# Shaping a minibinder against an ankyrin repeat protein

The target is an ankyrin repeat domain-containing protein from Bacillota, possibly a single domain of the full protein.

Target sequence: MNAEKRLAMDLLDAVWKEDVQKVEYCLQLGASPSWVFNGYPILMHAISIGNEEIVNILIDAGAIQKQEALGFALERGIGQMIRPLVFRGIVPKHFEPKKGFGYYPQRFCSTH

Starting minibinder sequence: MKKSYEEIAEDLGLSKRAQKVIIGAADLMAELEGKGSKQSERPMSIAANIIIRTLAEELGMSDEESKEVIKKVREAIKEYKAQ

In silico complex, binder last:
């Protein structure tokens, strides 16, 4: 396991613990906000928790699939995510978990 | 006498998921309405479309029928905020 993967795992842990300062610290160290964990990008994990501040931080750090994130929030009835995402002009798109197991980077936009 | 948005949702028989989505979108629309800037136009349109799609999914409502519901929900929220 390389340092990049370890840093992404630390970021996910901080997201689940809602530790905003550690989320920011991991990102400052170069953590990619676009890693996928058990089929779900980090952004979807943050949306499931319902933490608007962390969602905003991840998006500002370059998290991808923002349209799918809003679609995911709508499908789950997490209405508090509408304001931060729609205010950014994000249009909802249906989210399907990507193929794969465990932890891996989502460095390429492979959706068409 | 005007209905609250909870009464509107109850009359329509919406699921709790749909109610949370519609309230969140309509609340954003009410916030944006008072700003009147060009920056509000895109978020306003997106929020309205979220309600339209939600009503279509939940109730099979047409876009035209949904527009009337949006009007009622926005008025109900404006009255609530004017208290």
């Amino acid at each position: 396991m390389n340092a990049e993967k370890r840093l992404a795992m630390d970021l996910l842990d901080a997201v689940w613990k809602e530790d905003v300062q550690k989320v920011e610290y991991c990102l400052q160290l170069g953590a990619s906000p676009s890693w996928v964990f058990n089929g779900y990008p980090i952004l979807m994990h943050a949306i499931s928790i319902g933490n608007e501040e962390i969602v905003n931080i991840l998006i500002d750090a370059g998290a991808i699939q923002k349209q799918e994130a809003l679609g995911f929030a709508l499908e789950r009835g997490i209405g508090q995510m509408i304001r931060p995402l729609v205010f950014r002009g994000i249009v909802p798109k249906h989210f399907e978990p990507k193929k794969g197991f465990g932890y891996y980077p989502q460095r390429f936009c492979s959706t068409h | 006498m005007k209905k609250s948005y909870e009464e509107i949702a109850e009359d329509l028989g919406l699921s709790k998921r749909a109610q949370k989505v519609i309230i969140g979108a309509a609340d954003l629309m009410a916030e944006l309405e008072g700003k009147g800037s060009k920056q509000s136009e895109r978020p306003m349109s997106i929020a309205a479309n979220i309600i339209i799609r939600t009503l279509a999914e939940e109730l099979g409502m047409s876009d035209e029928e949904s527009k009337e519901v949006i009007k009622k929900v926005r008025e109900a929220i404006k009255e609530y905020k004017a208290q």

All structures and changes in binding described here are computed predictions, not measurements.

## Helices 2 and 3 of the binder

The first design combines R17H, V21Y and L32I, all on the binder's helix 2. In the starting design, our initial reference, Arg17 hydrogen-bonds to the backbone of target Leu74 and rests against Glu75 and Gly77. Val21 touches target Leu74, and Leu32 touches target Phe87.

Predicted affinity falls sharply, and no reliable binding arrangement emerges. Histidine may be too short to replace arginine, and tyrosine too large for the valine's space, but the three effects cannot be separated.

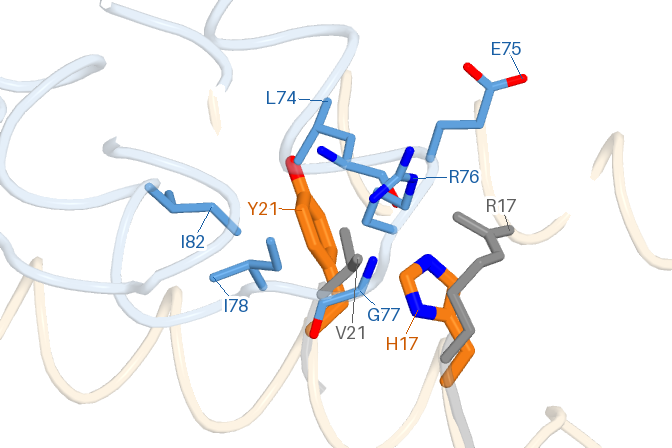
V21Y and R17H overlaid on the reference pose near target Leu74, Glu75, Gly77 and Ile82, with old side chains in gray, new ones in orange and target residues in blue. Throughout, dashed lines are the polar contacts of just the one model drawn; a bond that most other predictions lack is treated as absent in the text.

The next design makes R17E, L28Q and R42I. Besides Arg17, this replaces Leu28, which lies against target Arg83 and Val86, and Arg42 on helix 3, which hydrogen-bonds to the backbone of target Gly89.

It ranks far lower, with no dependable model of the complex. Neither glutamate nor isoleucine can donate a side-chain hydrogen bond, so losing the arginines' links to the target backbone is one possible cause.

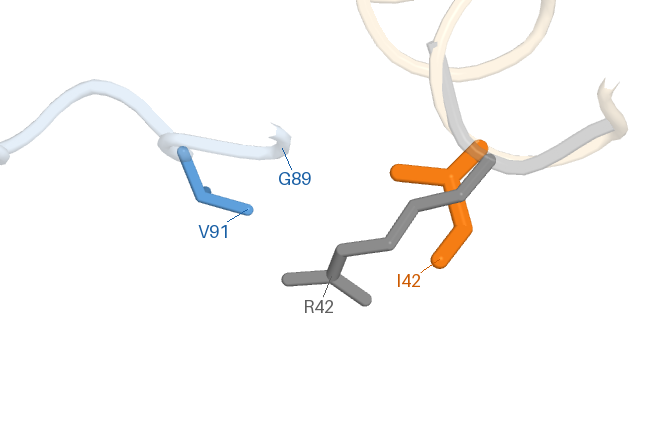
R42I superimposed on the reference pose, beside target Gly89 and Val91.

K20N changes a helix 2 lysine that only grazes target Gly77 and Gly79.

The substitution is expected to enhance affinity. Asn20 sits against Gly77 and hydrogen-bonds to its backbone. Glycine leaves the main chain accessible, and a short amide probably meets it more readily than a long, flexible lysine does. This design becomes the reference.

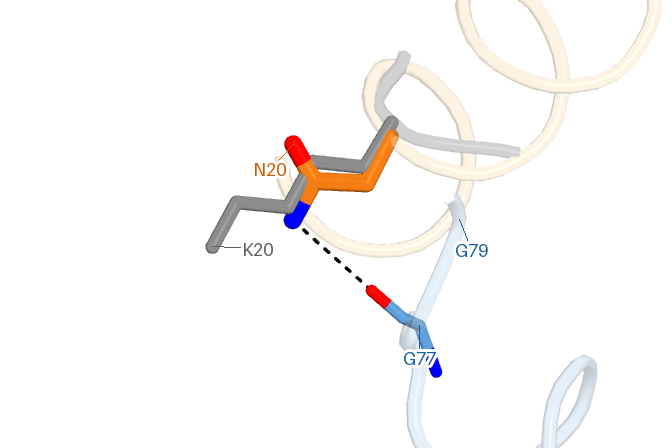
K20N with target Gly77 and Gly79.

## Helix 4 and the central contacts

Y80E replaces a tyrosine on the binder's helix 4 that has no lasting contact with the target.

This is predicted to be very harmful. Glu80 makes no stable contact either, yet the interface shifts. Target Arg83 trades its salt bridge with binder Glu31 for one with Asp27. Binder Arg17 loses touch with target Glu75, and Ile46 with Val86, while binder Leu28 gains contact with target Ile82, and Lys35 with Phe87. The tyrosine may help support the binder's fold, though the contacts do not establish this.

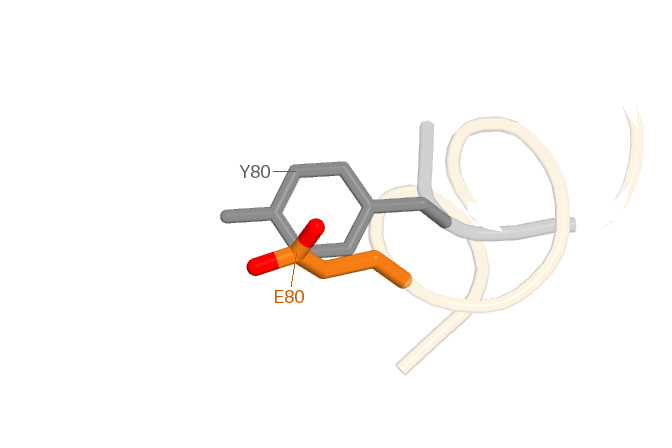
Y80E, with no target residue near enough to appear.

L28A, R42K and S45A are tested together. Binder Leu28 contacts target Arg83 and Val86, Arg42 bonds to the Gly89 backbone, and Ser45 on helix 3 has no regular partner on the target.

Predicted affinity rises. Ala28 keeps only the Arg83 contact, Lys42 leans on Gly89 without the hydrogen bond, and Ala45 remains out of contact. Since contacts at these positions are lost, they do not explain the gain. A smaller residue at 28 might let the helix settle closer, and alanine favors helices more than serine does, but no single substitution can be credited. All three join Asn20 in the new reference.

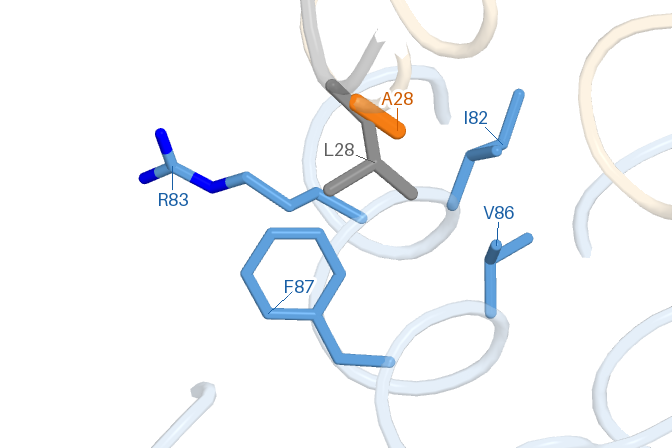
L28A among target Ile82, Arg83, Val86 and Phe87.

R17Q alters position 17 alone, where the binder's arginine bonds to the backbone of target Leu74 and touches Glu75 and Gly77.

The design ranks lower. Gln17 retains only the Gly77 contact. Glutamine can donate hydrogen bonds, but it is probably too short to make this one, and it has no positive charge to complement the acidic Glu75.

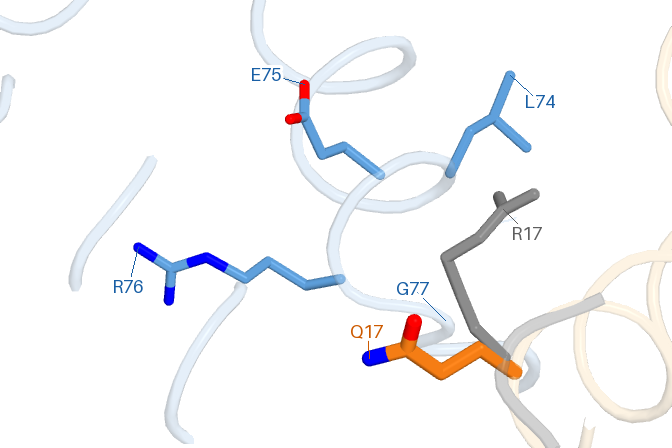
R17Q next to target Leu74, Glu75, Arg76 and Gly77.

## The binder's framework and the face of helix 2

M44F swaps a helix 3 methionine, which does not consistently touch the target, for an aromatic residue.

Affinity is predicted to fall. Phe44 makes no lasting target contact either, so the interface offers no direct explanation. A rigid ring may fit the binder's own packing less well than the pliable methionine.

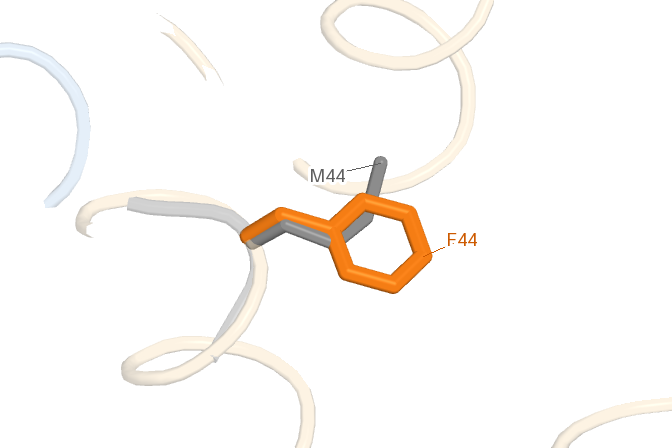
M44F, shown without target residues because none is close.

Y5P puts proline in the binder's helix 1, in place of a tyrosine that does not engage the target.

The substitution is predicted to be harmless, though no improvement, and the reference stays. Pro5 also lies outside the interface. Proline often disrupts helices, but it is usually tolerated at their beginnings, which may apply here.

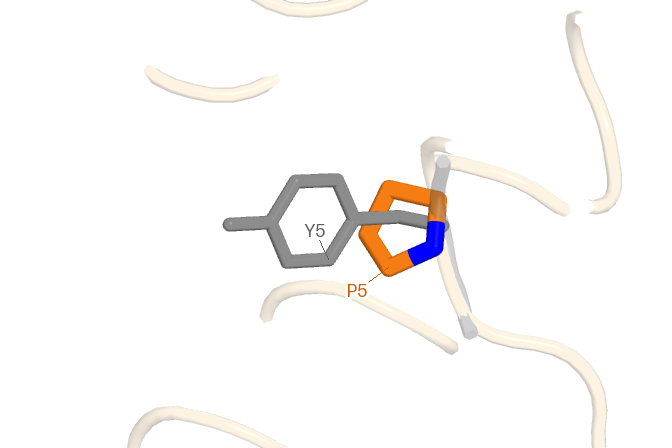
Y5P, with no target residue in drawing range.

A25N, D27L and L32F all fall on helix 2. In the reference, Ala25 just brushes target Ile82, Asp27 forms a salt bridge with target Arg83, and Leu32 meets target Phe87.

The combination is expected to reduce affinity greatly, and the binder cannot be placed with confidence. Leucine cannot form the salt bridge, asparagine brings a polar group toward a hydrophobic residue, and phenylalanine adds bulk beside Phe87. Any of these could contribute.

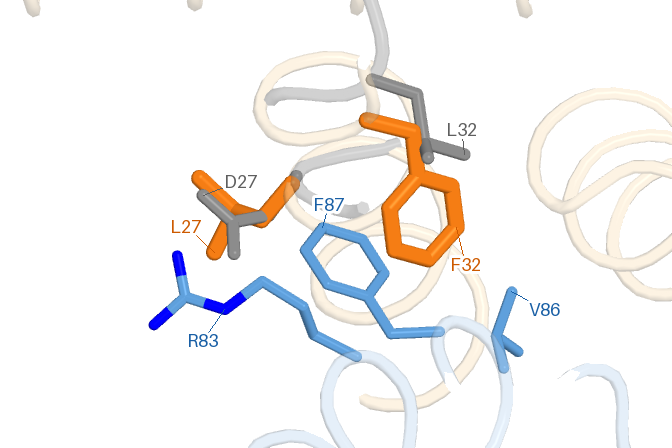
L32F and D27L laid over the reference pose, with target Arg83, Val86 and Phe87.

R53D reverses the charge of a helix 3 residue that has no persistent target contact.

Predicted affinity is essentially unchanged, and the substitution is not kept. Asp53 finds no partner on the target either, so charge at this position seems to matter little.

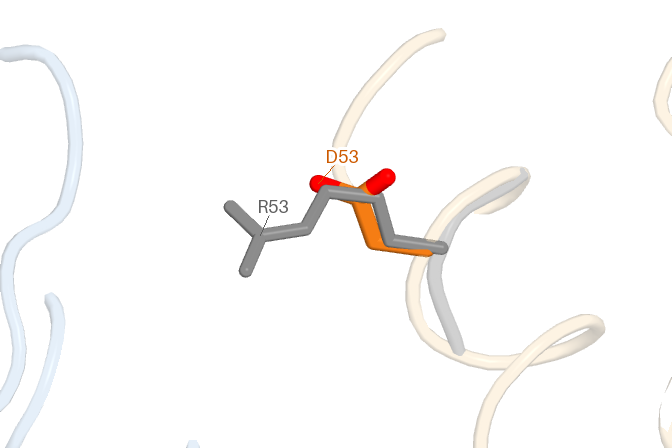
R53D, with no target residue nearby to show.

V21I, A25L and A30V each enlarge a nonpolar side chain on helix 2. Val21 now contacts both Leu74 and Ile82 of the target, Ala25 lightly touches Ile82, and Ala30 has no steady partner.

This design ranks far lower. Ile21 keeps Leu74 but loses Ile82, Leu25 presses against Ile82 and Val86, and Val30 stays out of contact. Elsewhere, binder Arg17 gains a hydrogen bond to the backbone of target Glu75, and binder Ala28 and Pro43 reach target Phe87, while Asn20 no longer nestles against Gly77.

The added bulk may push helix 2 out of its preferred position, and valine is also a poorer helix former than alanine. Whichever substitution is responsible, new contacts do not guarantee better predicted binding.

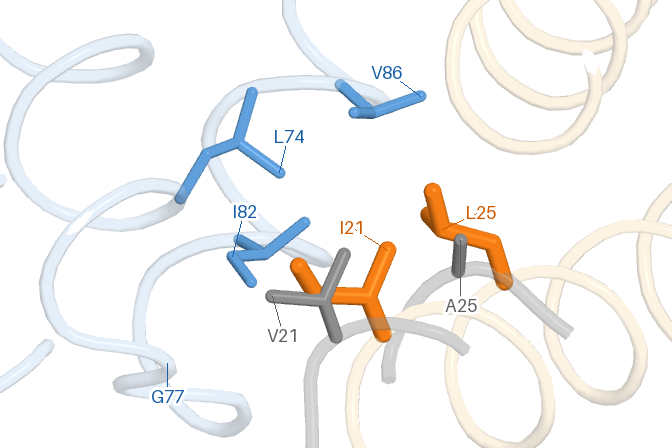
V21I and A25L facing target Leu74, Gly77, Ile82 and Val86.

## The ends of helix 2, the loops and position 42

R17N, V21Y and E31W span helix 2. They replace the arginine bonded to target Leu74, the valine touching Leu74 and Ile82, and Glu31, which forms a salt bridge with target Arg83 and lies against both Arg83 and Phe87.

Predicted affinity drops steeply, and the model gives no trustworthy complex. The design shortens one polar side chain, removes an acid and introduces two large rings, so lost polar bonds and crowding are both plausible. Tyr21 has now appeared in two poorly ranked designs, but each also lacks Arg17, leaving its own effect unknown.

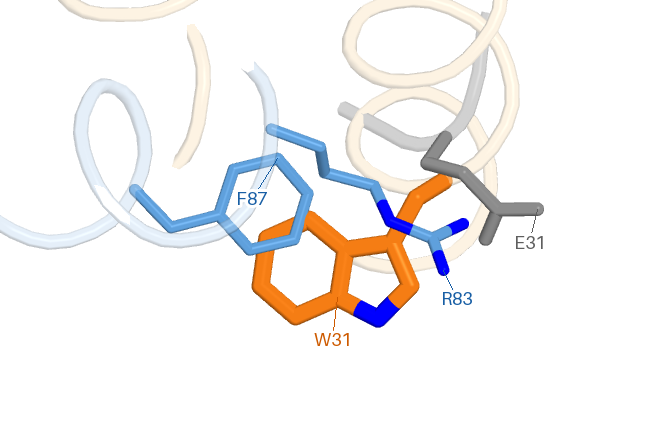
E31W placed on the reference pose, alongside target Arg83 and Phe87.

K2F changes a lysine in the loop at the binder's N terminus, where there is no sustained target contact.

The design ranks about level with the reference, which is retained. Phe2 does not engage the target, and a hydrophobic ring presumably adds little without a surface to cover.

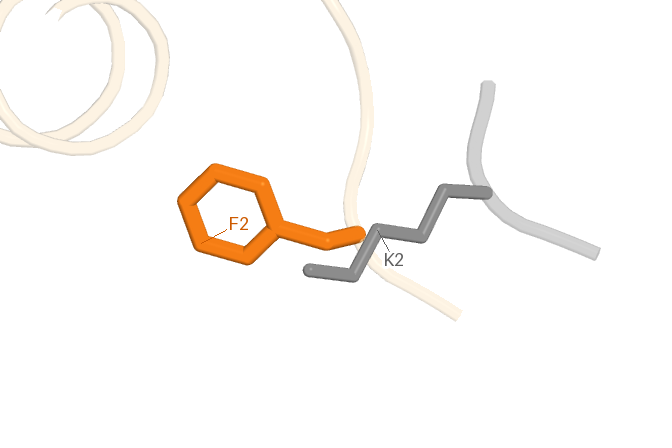
K2F, with no target residue close enough to include.

R17L puts a purely nonpolar side chain in place of the arginine that reaches target Leu74, Glu75 and Gly77.

On its own, this substitution is predicted to be severely harmful, leaving no credible binding pose. Leucine has neither the charge nor any side-chain hydrogen-bond donor. Together with the milder loss for glutamine, this suggests that the site needs polarity as well as reach.

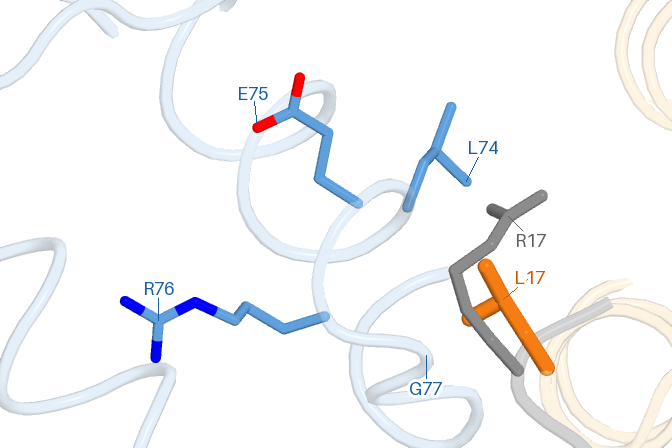
R17L overlaid on the reference pose near target Leu74, Glu75, Arg76 and Gly77.

K42Q removes the charge from the helix 3 lysine that rests on target Gly89.

The predicted effect is neutral, and Lys42 stays. Gln42 only skims target Gly89 and Val91. Neither a positive charge nor a close contact appears essential here.

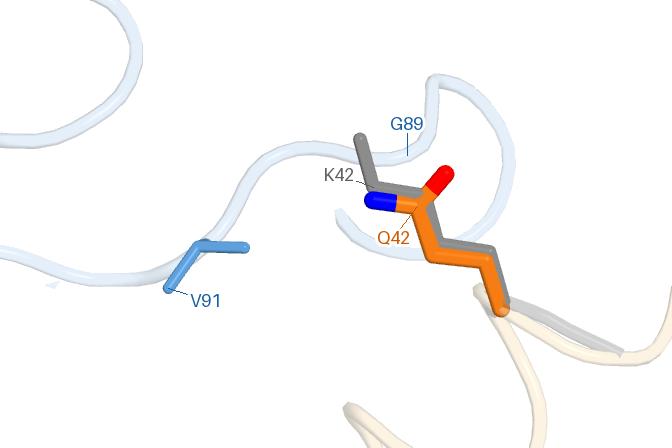
K42Q beside target Gly89 and Val91.

Another design combines R17E, K35V and K42R. Binder Arg17 holds the Leu74 backbone next to target Glu75, Lys35 sits in a loop and makes glancing contact with target Phe87, and Lys42 touches Gly89.

It is expected to reduce affinity drastically, and its position on the target is unresolved. Glu17 is the leading suspect, since it removes the hydrogen-bond donor and would put a negative charge near Glu75. Arg42 was compatible with a defined complex in the starting design, while the effect of Val35 is unknown.

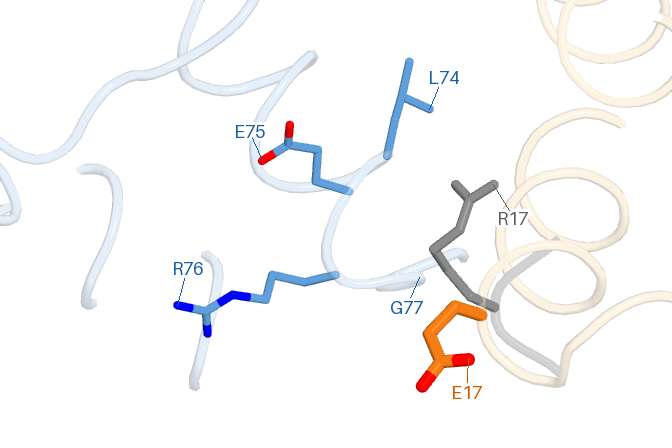
R17E superimposed on the reference pose, with target Leu74, Glu75, Arg76 and Gly77.

## Around target Arg83

E31K reverses the charge of the binder glutamate that pairs with target Arg83 and also touches Phe87.

Predicted affinity plunges, with no convincing pose for the complex. Lysine would turn attraction to Arg83 into repulsion. Because this is the only substitution, it is good evidence that position 31 matters, most likely through its charge.

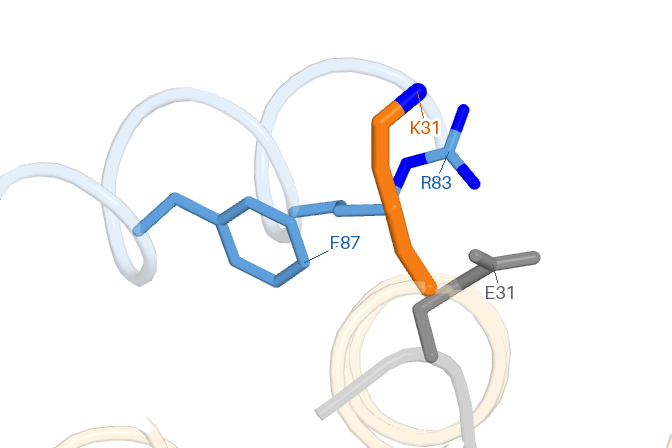
E31K laid over the reference pose, next to target Arg83 and Phe87.

D27T, K35D and K42P replace the binder's other acidic partner for target Arg83, the loop lysine that brushes Phe87, and the lysine against Gly89.

The design ranks much lower and yields no well-defined complex. Threonine cannot form the salt bridge, and proline directly before Pro43 may distort the start of helix 3. Both designs that replace Asp27 fare badly, but each carries other substitutions, so the case for Asp27 is less direct than that for Glu31.

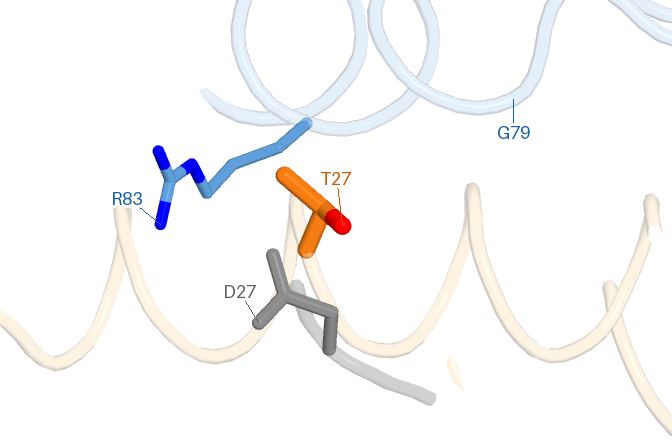
D27T placed on the reference pose, near target Gly79 and Arg83.

## What the target wants from a binder

The best design carries K20N, L28A, R42K and S45A. It ranks far higher than the starting design, and its interface is predicted with confidence.

Final minibinder sequence: MKKSYEEIAEDLGLSKRAQNVIIGAADAMAELEGKGSKQSEKPMAIAANIIIRTLAEELGMSDEESKEVIKKVREAIKEYKAQ

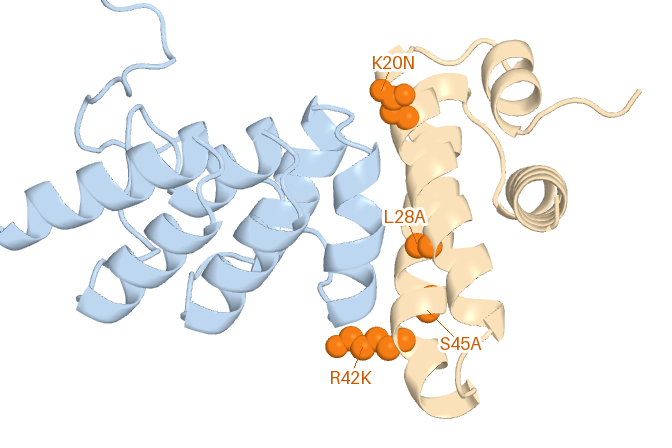
The whole final complex, with the target in pale blue, the binder in pale orange and the side chains that differ from the start as orange spheres.

The predictions favor polar anchors at both ends of the binder's helix 2. At one end, the long, positive Arg17 and the short amide of Asn20 hydrogen-bond to the target backbone at Leu74 and Gly77. At the other, the acidic Asp27 and Glu31 form salt bridges with target Arg83. Single substitutions support the choices at 17, 20 and 31. Binder Lys81 also lies near Arg83, a like-charge pairing whose effect is untested.

Around these anchors, the favored design uses nonpolar side chains of modest size. Val21 meets target Leu74 and Ile82, Ala28 meets Arg83, and Leu32 meets Phe87, while position 25 remains a small alanine. On helix 3, Pro43, Ile46 and Ile50 together cover target Val86, Gly89, Val91 and Leu74, although these three are never varied. Position 42 accepts lysine or glutamine about equally, and the substitutions tried at 2, 5 and 53 make little predicted difference.

The predictions argue against replacing Arg17, putting a positive charge at 31, or enlarging several side chains together along helix 2. They also favor keeping Met44 and Tyr80, whose replacement lowers predicted affinity even though neither has a steady contact with the target.